# Tuning a minibinder against a PAAR motif protein

The surface this binder covers on its target, a PAAR motif family protein from Pseudomonadota, is mostly loops with a little strand. The binder is a helical miniprotein of 87 residues. All structures and binding outcomes here come from computation, and none has been measured.

Target sequence: MTNAGFVRVGDKTECGGTVLEGDATCVSHGRAYAFQGARVSCRKRCVIAEGDMRHILSNGRPRVVHGMKTSGGCVCESTLNGTDGIGSGA

Starting binder: SEAEEYYRLVNEGSKRELARAARRMLRRGRLSERELSRLRMLAFMAAERLGSPRARRRAQRLIKEAGGSPRRLKRAVRRVIRIVEAN

A model of the two together, with the target as the first chain:
């Protein structure tokens, strides 16, 4: 049973980048949830290129979960796996 | 490949290139959830690159109002493409 956690501002990518943008109206433990198109601080031209169409944030953009890639091909890594995300559930 | 082209368009595509890719997807008929997500992103990025703030806000609002419905999204994307082509 795995729960792909939602990605938030401050979460890392596997290439060493950091998620820079989130929806300030949707916050978990002080960090805003990231969205499709959010900027990432990496050496490559980086925005989050994927998103979950079943979960649309108030800014009209899909949420991002662990495993979704930036436009540079690097995986976004959530710190909420197993607690707050989109799971296959048990 | 198609995935590589999508990532390139997101990074570097002009509003016209993005709109053209979105139109191509609309002509395919049924789209998977991943394809619908990419369609939404292509339209949103095309709208972001409009020079007119008023046109940009209008196009982005259309996409937002469509929500997660495939039918509403496709309709909204068609309207966004027309806005991009007119500006």
């Amino acid at each position: 049973m795995t729960n792909a956690g939602f990605v938030r501002v401050g979460d890392k990518t596997e290439c060493g980048g950091t998620v820079l943008e989130g929806d300030a109206t949707c916050v978990s433990h002080g960090r805003a949830y990231a969205f499709q198109g959010a900027r990432v601080s990496c050496r490559k031209r980086c925005v989050i290129a994927e998103g979950d169409m079943r979960h649309i944030l108030s800014n009209g953009r899909p949420r991002v979960v662990h495993g979704m890639k930036t436009s540079g091909g690097c995986v976004c890594e959530s710190t909420l796996n197993g607690t707050d995300g989109i799971g296959s559930g048990a | 490949s198609e995935a590589e082209e999508y990532y390139r368009l997101v990074n570097e595509g002009s509003k016209r290139e993005l709109a053209r890719a979105a139109r191509r997807m609309l002509r395919r008929g049924r789209l998977s959830e991943r394809e619908l997500s990419r369609l939404r992103m292509l339209a949103f990025m095309a709208a972001e690159r409009l020079g007119s703030p008023r046109a940009r806000r209008r196009a982005q609002r259309l996409i937002k109002e469509a929500g997660g419905s495939p039918r509403r999204l496709k309709r909204a994307v068609r309207r966004v493409i027309r806005i991009v082509e007119a500006n």

Each step mutates the running best, initially the starting binder, and is compared with it.

## Helices 1 and 3 and their flanks

Step 1 evaluates Y7I, E12R and F44M, and the result is a looser predicted binder than the running best. Binder Tyr7 rests against target Ala49 and Ser71 and hydrogen-bonds to Glu50. Binder Phe44 lies against target Arg61, while binder Glu12 has no lasting partner. The variant cannot be placed reliably. Losing both aromatic rings is a plausible cause, but the mutations are not separated.

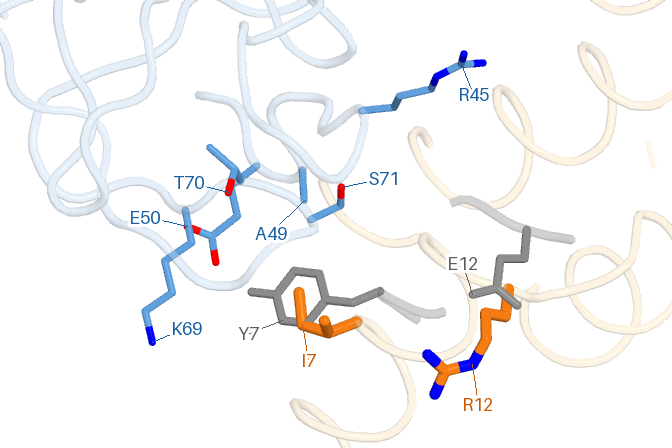
Y7I and E12R, with old side chains in gray, new ones in orange, and target residues including Ala49, Glu50 and Ser71 in blue. Throughout, dashed lines are the polar contacts of just the one model drawn; the text follows the consensus of the predictions, so the two can differ.

In step 2, the E48W variant looks like a worse binder in the prediction. Binder Glu48, on helix 3, forms a salt bridge with target Arg61. Tryptophan leaves the docking uncertain, perhaps because its rigid ring is hard to fit here.

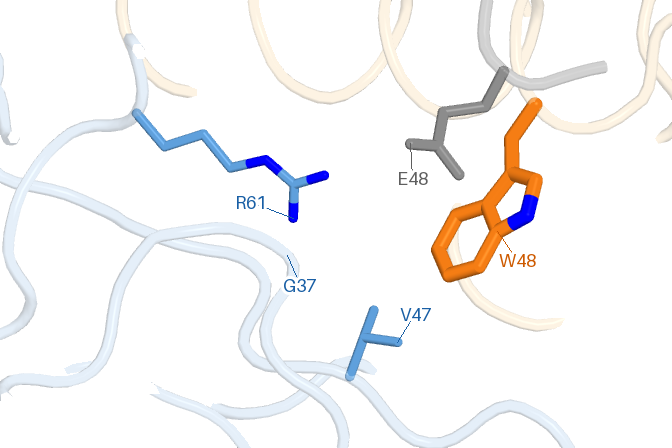
E48W beside target Gly37, Val47 and Arg61.

With E12S and K64A in step 3, predicted binding weakens. Binder Lys64 reaches from helix 4 to target Asn59 and Gly60, whereas binder Glu12 makes no consistent contact. Shortening the lysine is the likelier culprit, though no dependable complex emerges to confirm it.

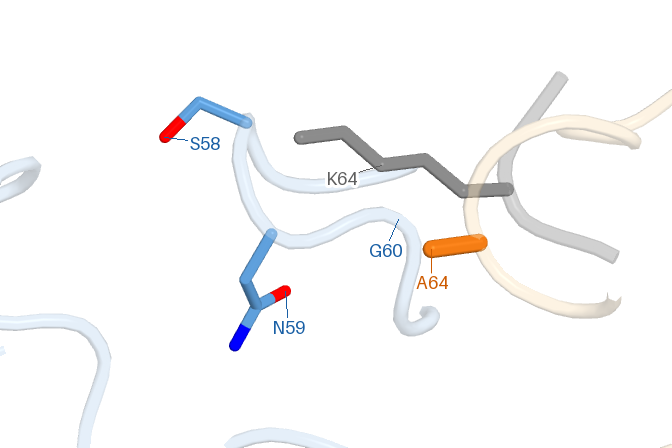
K64A near target Ser58, Asn59 and Gly60.

Step 4 tests Y6K, L36V and M41Y, giving a binder expected to hold more loosely. In the running best, binder Tyr6 meets target Ala49, binder Leu36 grazes target Met53, and binder Met41 sits against target Gln36 and Gly37. The variant's placement is doubtful, and any of these mutations could be responsible.

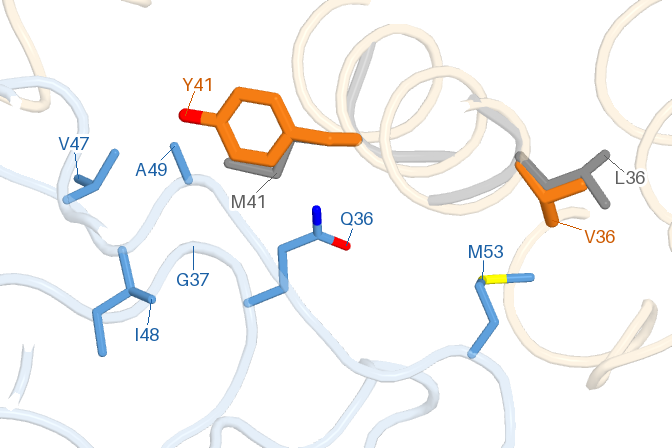
M41Y and L36V, laid onto the earlier design's pose, near target Gln36, Gly37, Ala49 and Met53.

The Y6R variant of step 5 also looks worse in the model, with no clear binding geometry. Binder Tyr6 both leans on target Ala49 and hydrogen-bonds to its backbone. A flexible, charged chain probably reproduces that pairing poorly, which would also fit the lysine in step 4.

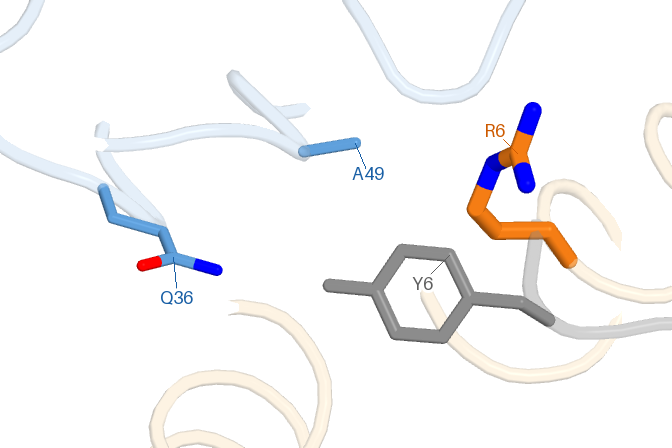
Y6R beside target Gln36 and Ala49.

With L73K in step 6, computed binding weakens and the docking becomes unreliable. Binder Leu73, on helix 5, only brushes target Met53, which hardly explains the loss. Lysine may be unwelcome in a nonpolar spot, or may disturb the binder's own packing.

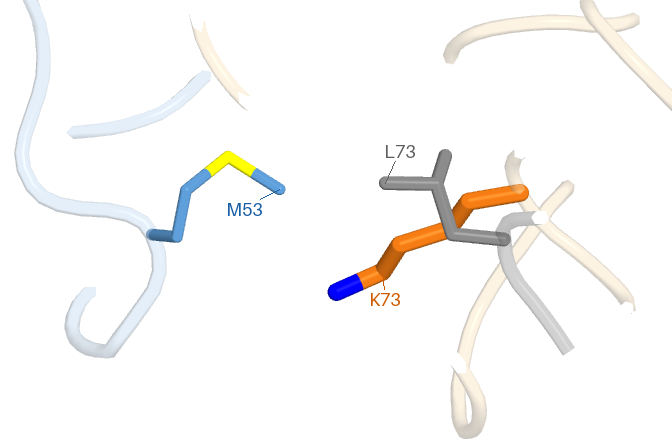
L73K next to target Met53.

Step 7 evaluates E48D, and the binder is predicted to be about as tight as the running best. Aspartate keeps the charge but is a carbon shorter, and the salt bridge to target Arg61 disappears with nothing replacing it. That bridge therefore seems to contribute little, so its loss alone is unlikely to explain step 2. The mutation is not kept.

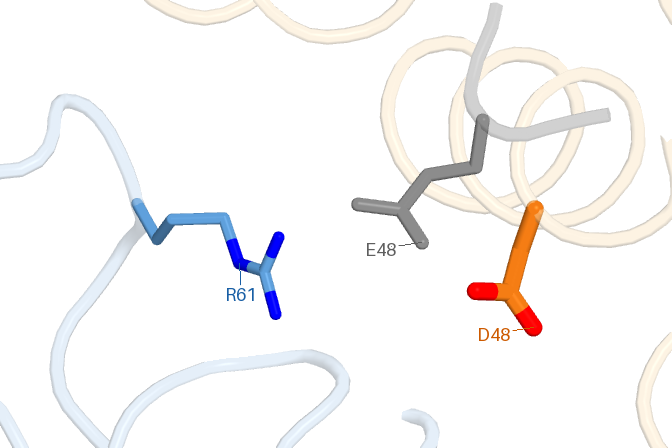
E48D with target Arg61.

In step 8, the V10H variant looks like a poorer binder by prediction. Binder Val10, on helix 1, nestles against target Ser71. The larger, more polar histidine may crowd that contact, although the modelled complex is too uncertain to show it.

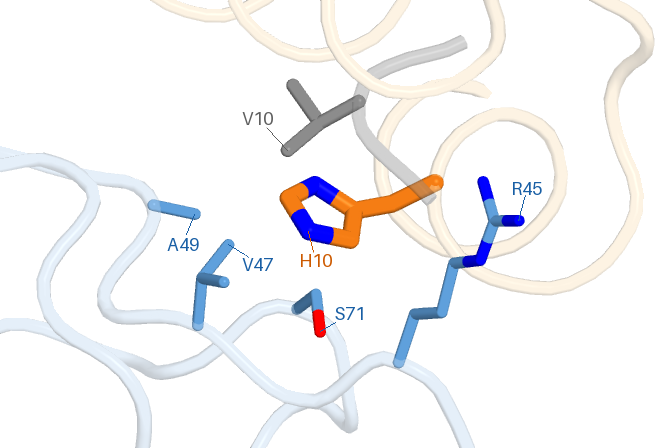
V10H near target Arg45, Val47, Ala49 and Ser71.

## Helix 3 and the target loops around Gly37 and Arg61

With E48R in step 9, predicted binding improves greatly, and this becomes the running best. The salt bridge to target Arg61 gives way to a hydrogen bond from binder Arg48 to the backbone of target Gly37. Arginine's reach and donor groups suit an exposed loop carbonyl, which may outweigh its closeness to the like-charged target Arg39.

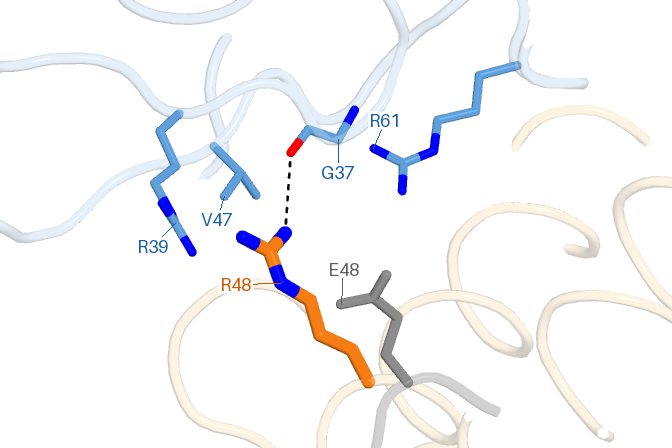
E48R among target Gly37, Arg39, Val47 and Arg61.

Step 10 tests M41G, and the result is a far looser predicted binder with no trustworthy placement. Binder Met41 covers target Gln36 and Gly37. Glycine removes that side chain and is also a poor helix former, so both packing and helix stability may suffer.

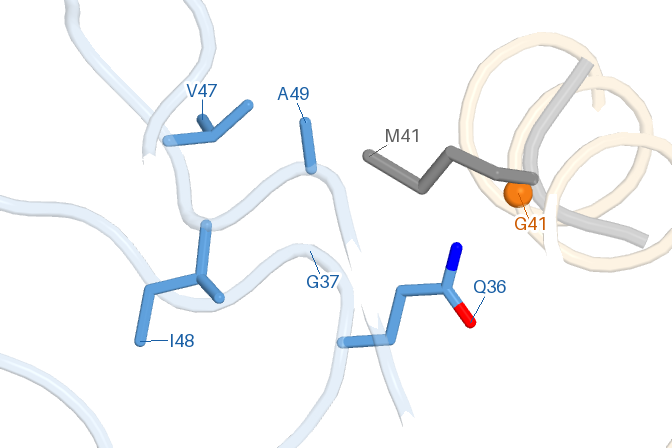
M41G facing target Gln36, Gly37 and Val47 through Ala49.

The F44W variant of step 11 looks like a better binder in the model and is carried forward. Like the phenylalanine, binder Trp44 lies against target Arg61, and its broader, electron-rich ring plausibly suits an arginine better. The gain comes even though binder Lys64 loses touch with target Asn59 and binder Arg48 loses its bond to target Gly37. Arg48 is also no longer close to target Arg39, which may ease repulsion.

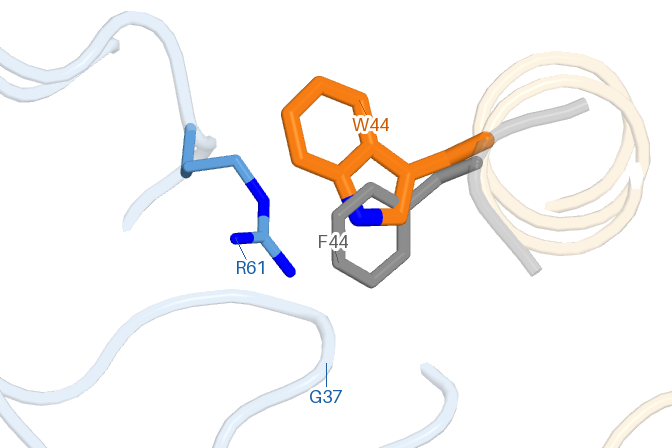
F44W beside target Gly37 and Arg61.

With E33L and M41L in step 12, computed binding improves, and both are kept. Binder Leu33 still touches target Arg54 but gives up the glutamate's salt bridge to it. Binder Leu41 keeps the methionine's contact with target Gln36 and trades Gly37 for Ala49, while binder Arg48 is again near target Arg39. The branched leucine may fit position 41 more snugly, but neither mutation is tested alone.

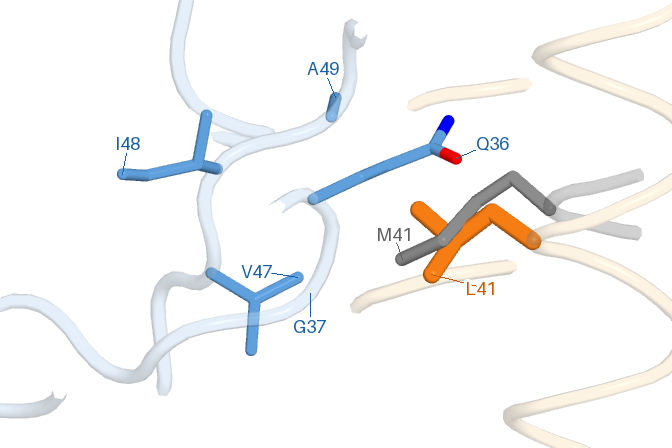
M41L with target Gln36, Gly37 and Val47 through Ala49.

Step 13 evaluates L41S, and the binder is expected to be much looser than the running best. Binder Ser41 still meets target Gln36 but no longer reaches Ala49, and binder Asn11 loses its hydrogen bond to the backbone of target Ser71. Together with the glycine result, this suggests that nonpolar bulk at position 41 helps seat the wider interface.

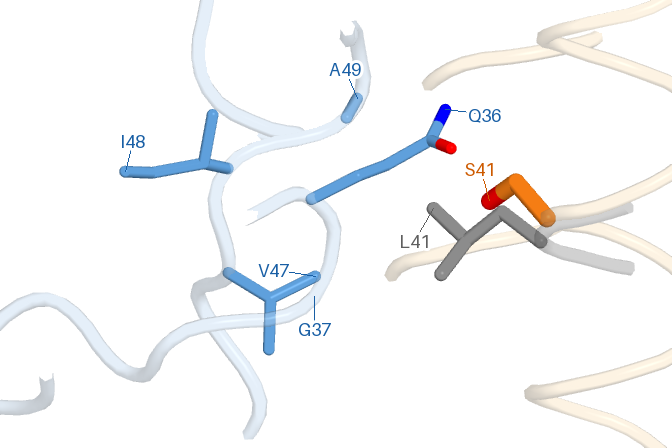
L41S opposite target Gln36, Gly37 and Val47 through Ala49.

## The polar rim

In step 14, the A3E variant looks like neither a better nor a worse binder in the prediction. Binder Ala3 has no regular partner, and glutamate puts a negative charge near target Glu50. Any repulsion appears mild, perhaps because water screens it. Alanine stays.

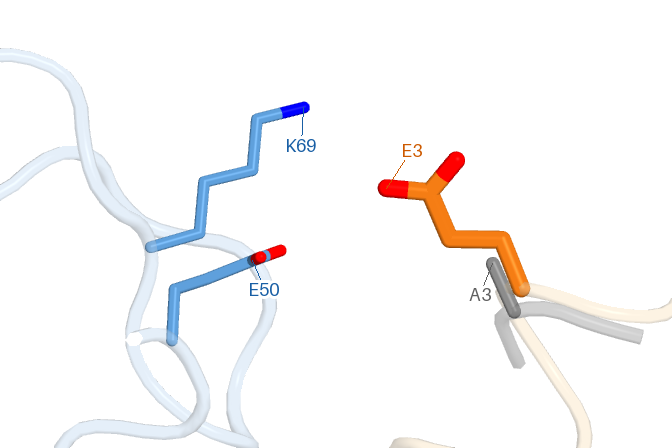
A3E near target Glu50 and Lys69.

With R48E, R49K and P53R in step 15, predicted binding improves, and all three join the running best. None of these positions holds a stable attractive contact with the target before or after, and binder Arg40 loses its contact with target Met53, so the contacts explain little. Removing the positive charge near target Arg39 may help, as may replacing a proline in helix 4. Binder Arg48 has already lost its backbone bond, which could be why it is now dispensable.

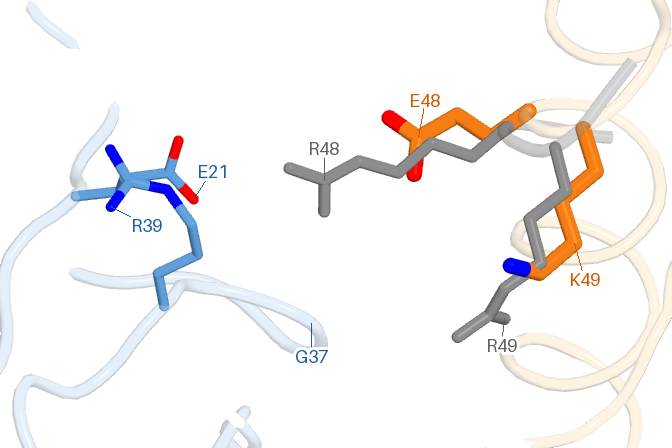
R48E and R49K near target Glu21, Gly37 and Arg39.

Step 16 tests N11E, giving a binder modelled as about as tight as the running best. Binder Asn11 touches target Ser71 and hydrogen-bonds to both its backbone and its side chain. Glutamate loses the backbone bond, keeps the rest, and adds a salt bridge to target Arg43 and contact with target Arg45. The exchange seems to come out even, and asparagine stays.

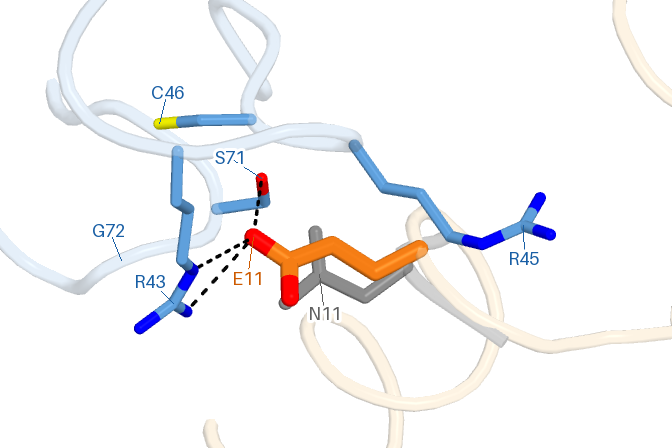
N11E among target Arg43, Arg45 and Ser71.

## The whole interface

The overall best is the step 15 design, predicted to bind far better than the start and placed on the target with confidence. It carries E33L, M41L, F44W, R49K and P53R, with position 48 back at glutamate.

Final binder: SEAEEYYRLVNEGSKRELARAARRMLRRGRLSLRELSRLRLLAWMAAEKLGSRRARRRAQRLIKEAGGSPRRLKRAVRRVIRIVEAN

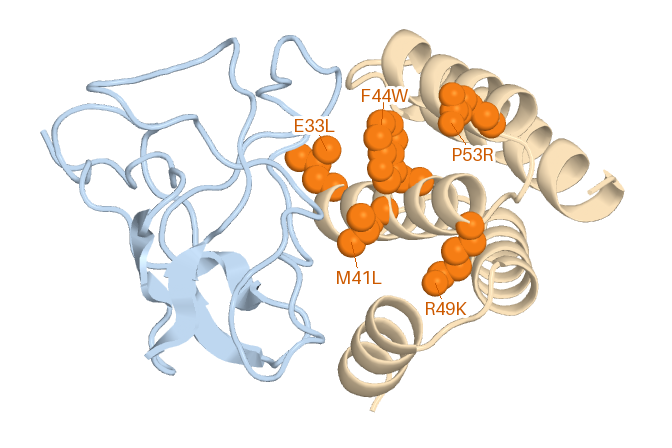
The final complex, with the target in pale blue, the binder in pale orange, and side chains that differ from the start as orange spheres.

On binder helix 3, the predictions favor a medium-sized nonpolar residue at 41, against target Gln36 and Ala49, and a large aromatic at 44, against target Arg61. Binder Ser37 and Arg40, never varied, hydrogen-bond to target Gln36 and the Gly60 backbone respectively.

On helix 1, they favor keeping Tyr6, the compact Val10 and probably Tyr7 over target Ala49 and Ser71, with either asparagine or glutamate at 11 bonding to that serine. On the flanks, they favor binder Leu73 by target Met53 and, less certainly, binder Lys64 by target Gly60.

The mutations to avoid, by these predictions, are above all glycine or serine at binder position 41, and also arginine at 6, histidine at 10, tryptophan at 48 and lysine at 73. The preferred charge at 48 seems to depend on the rest of the design. Overall, this surface appears to reward well-fitted packing and hydrogen bonds to its loop backbone more than salt bridges.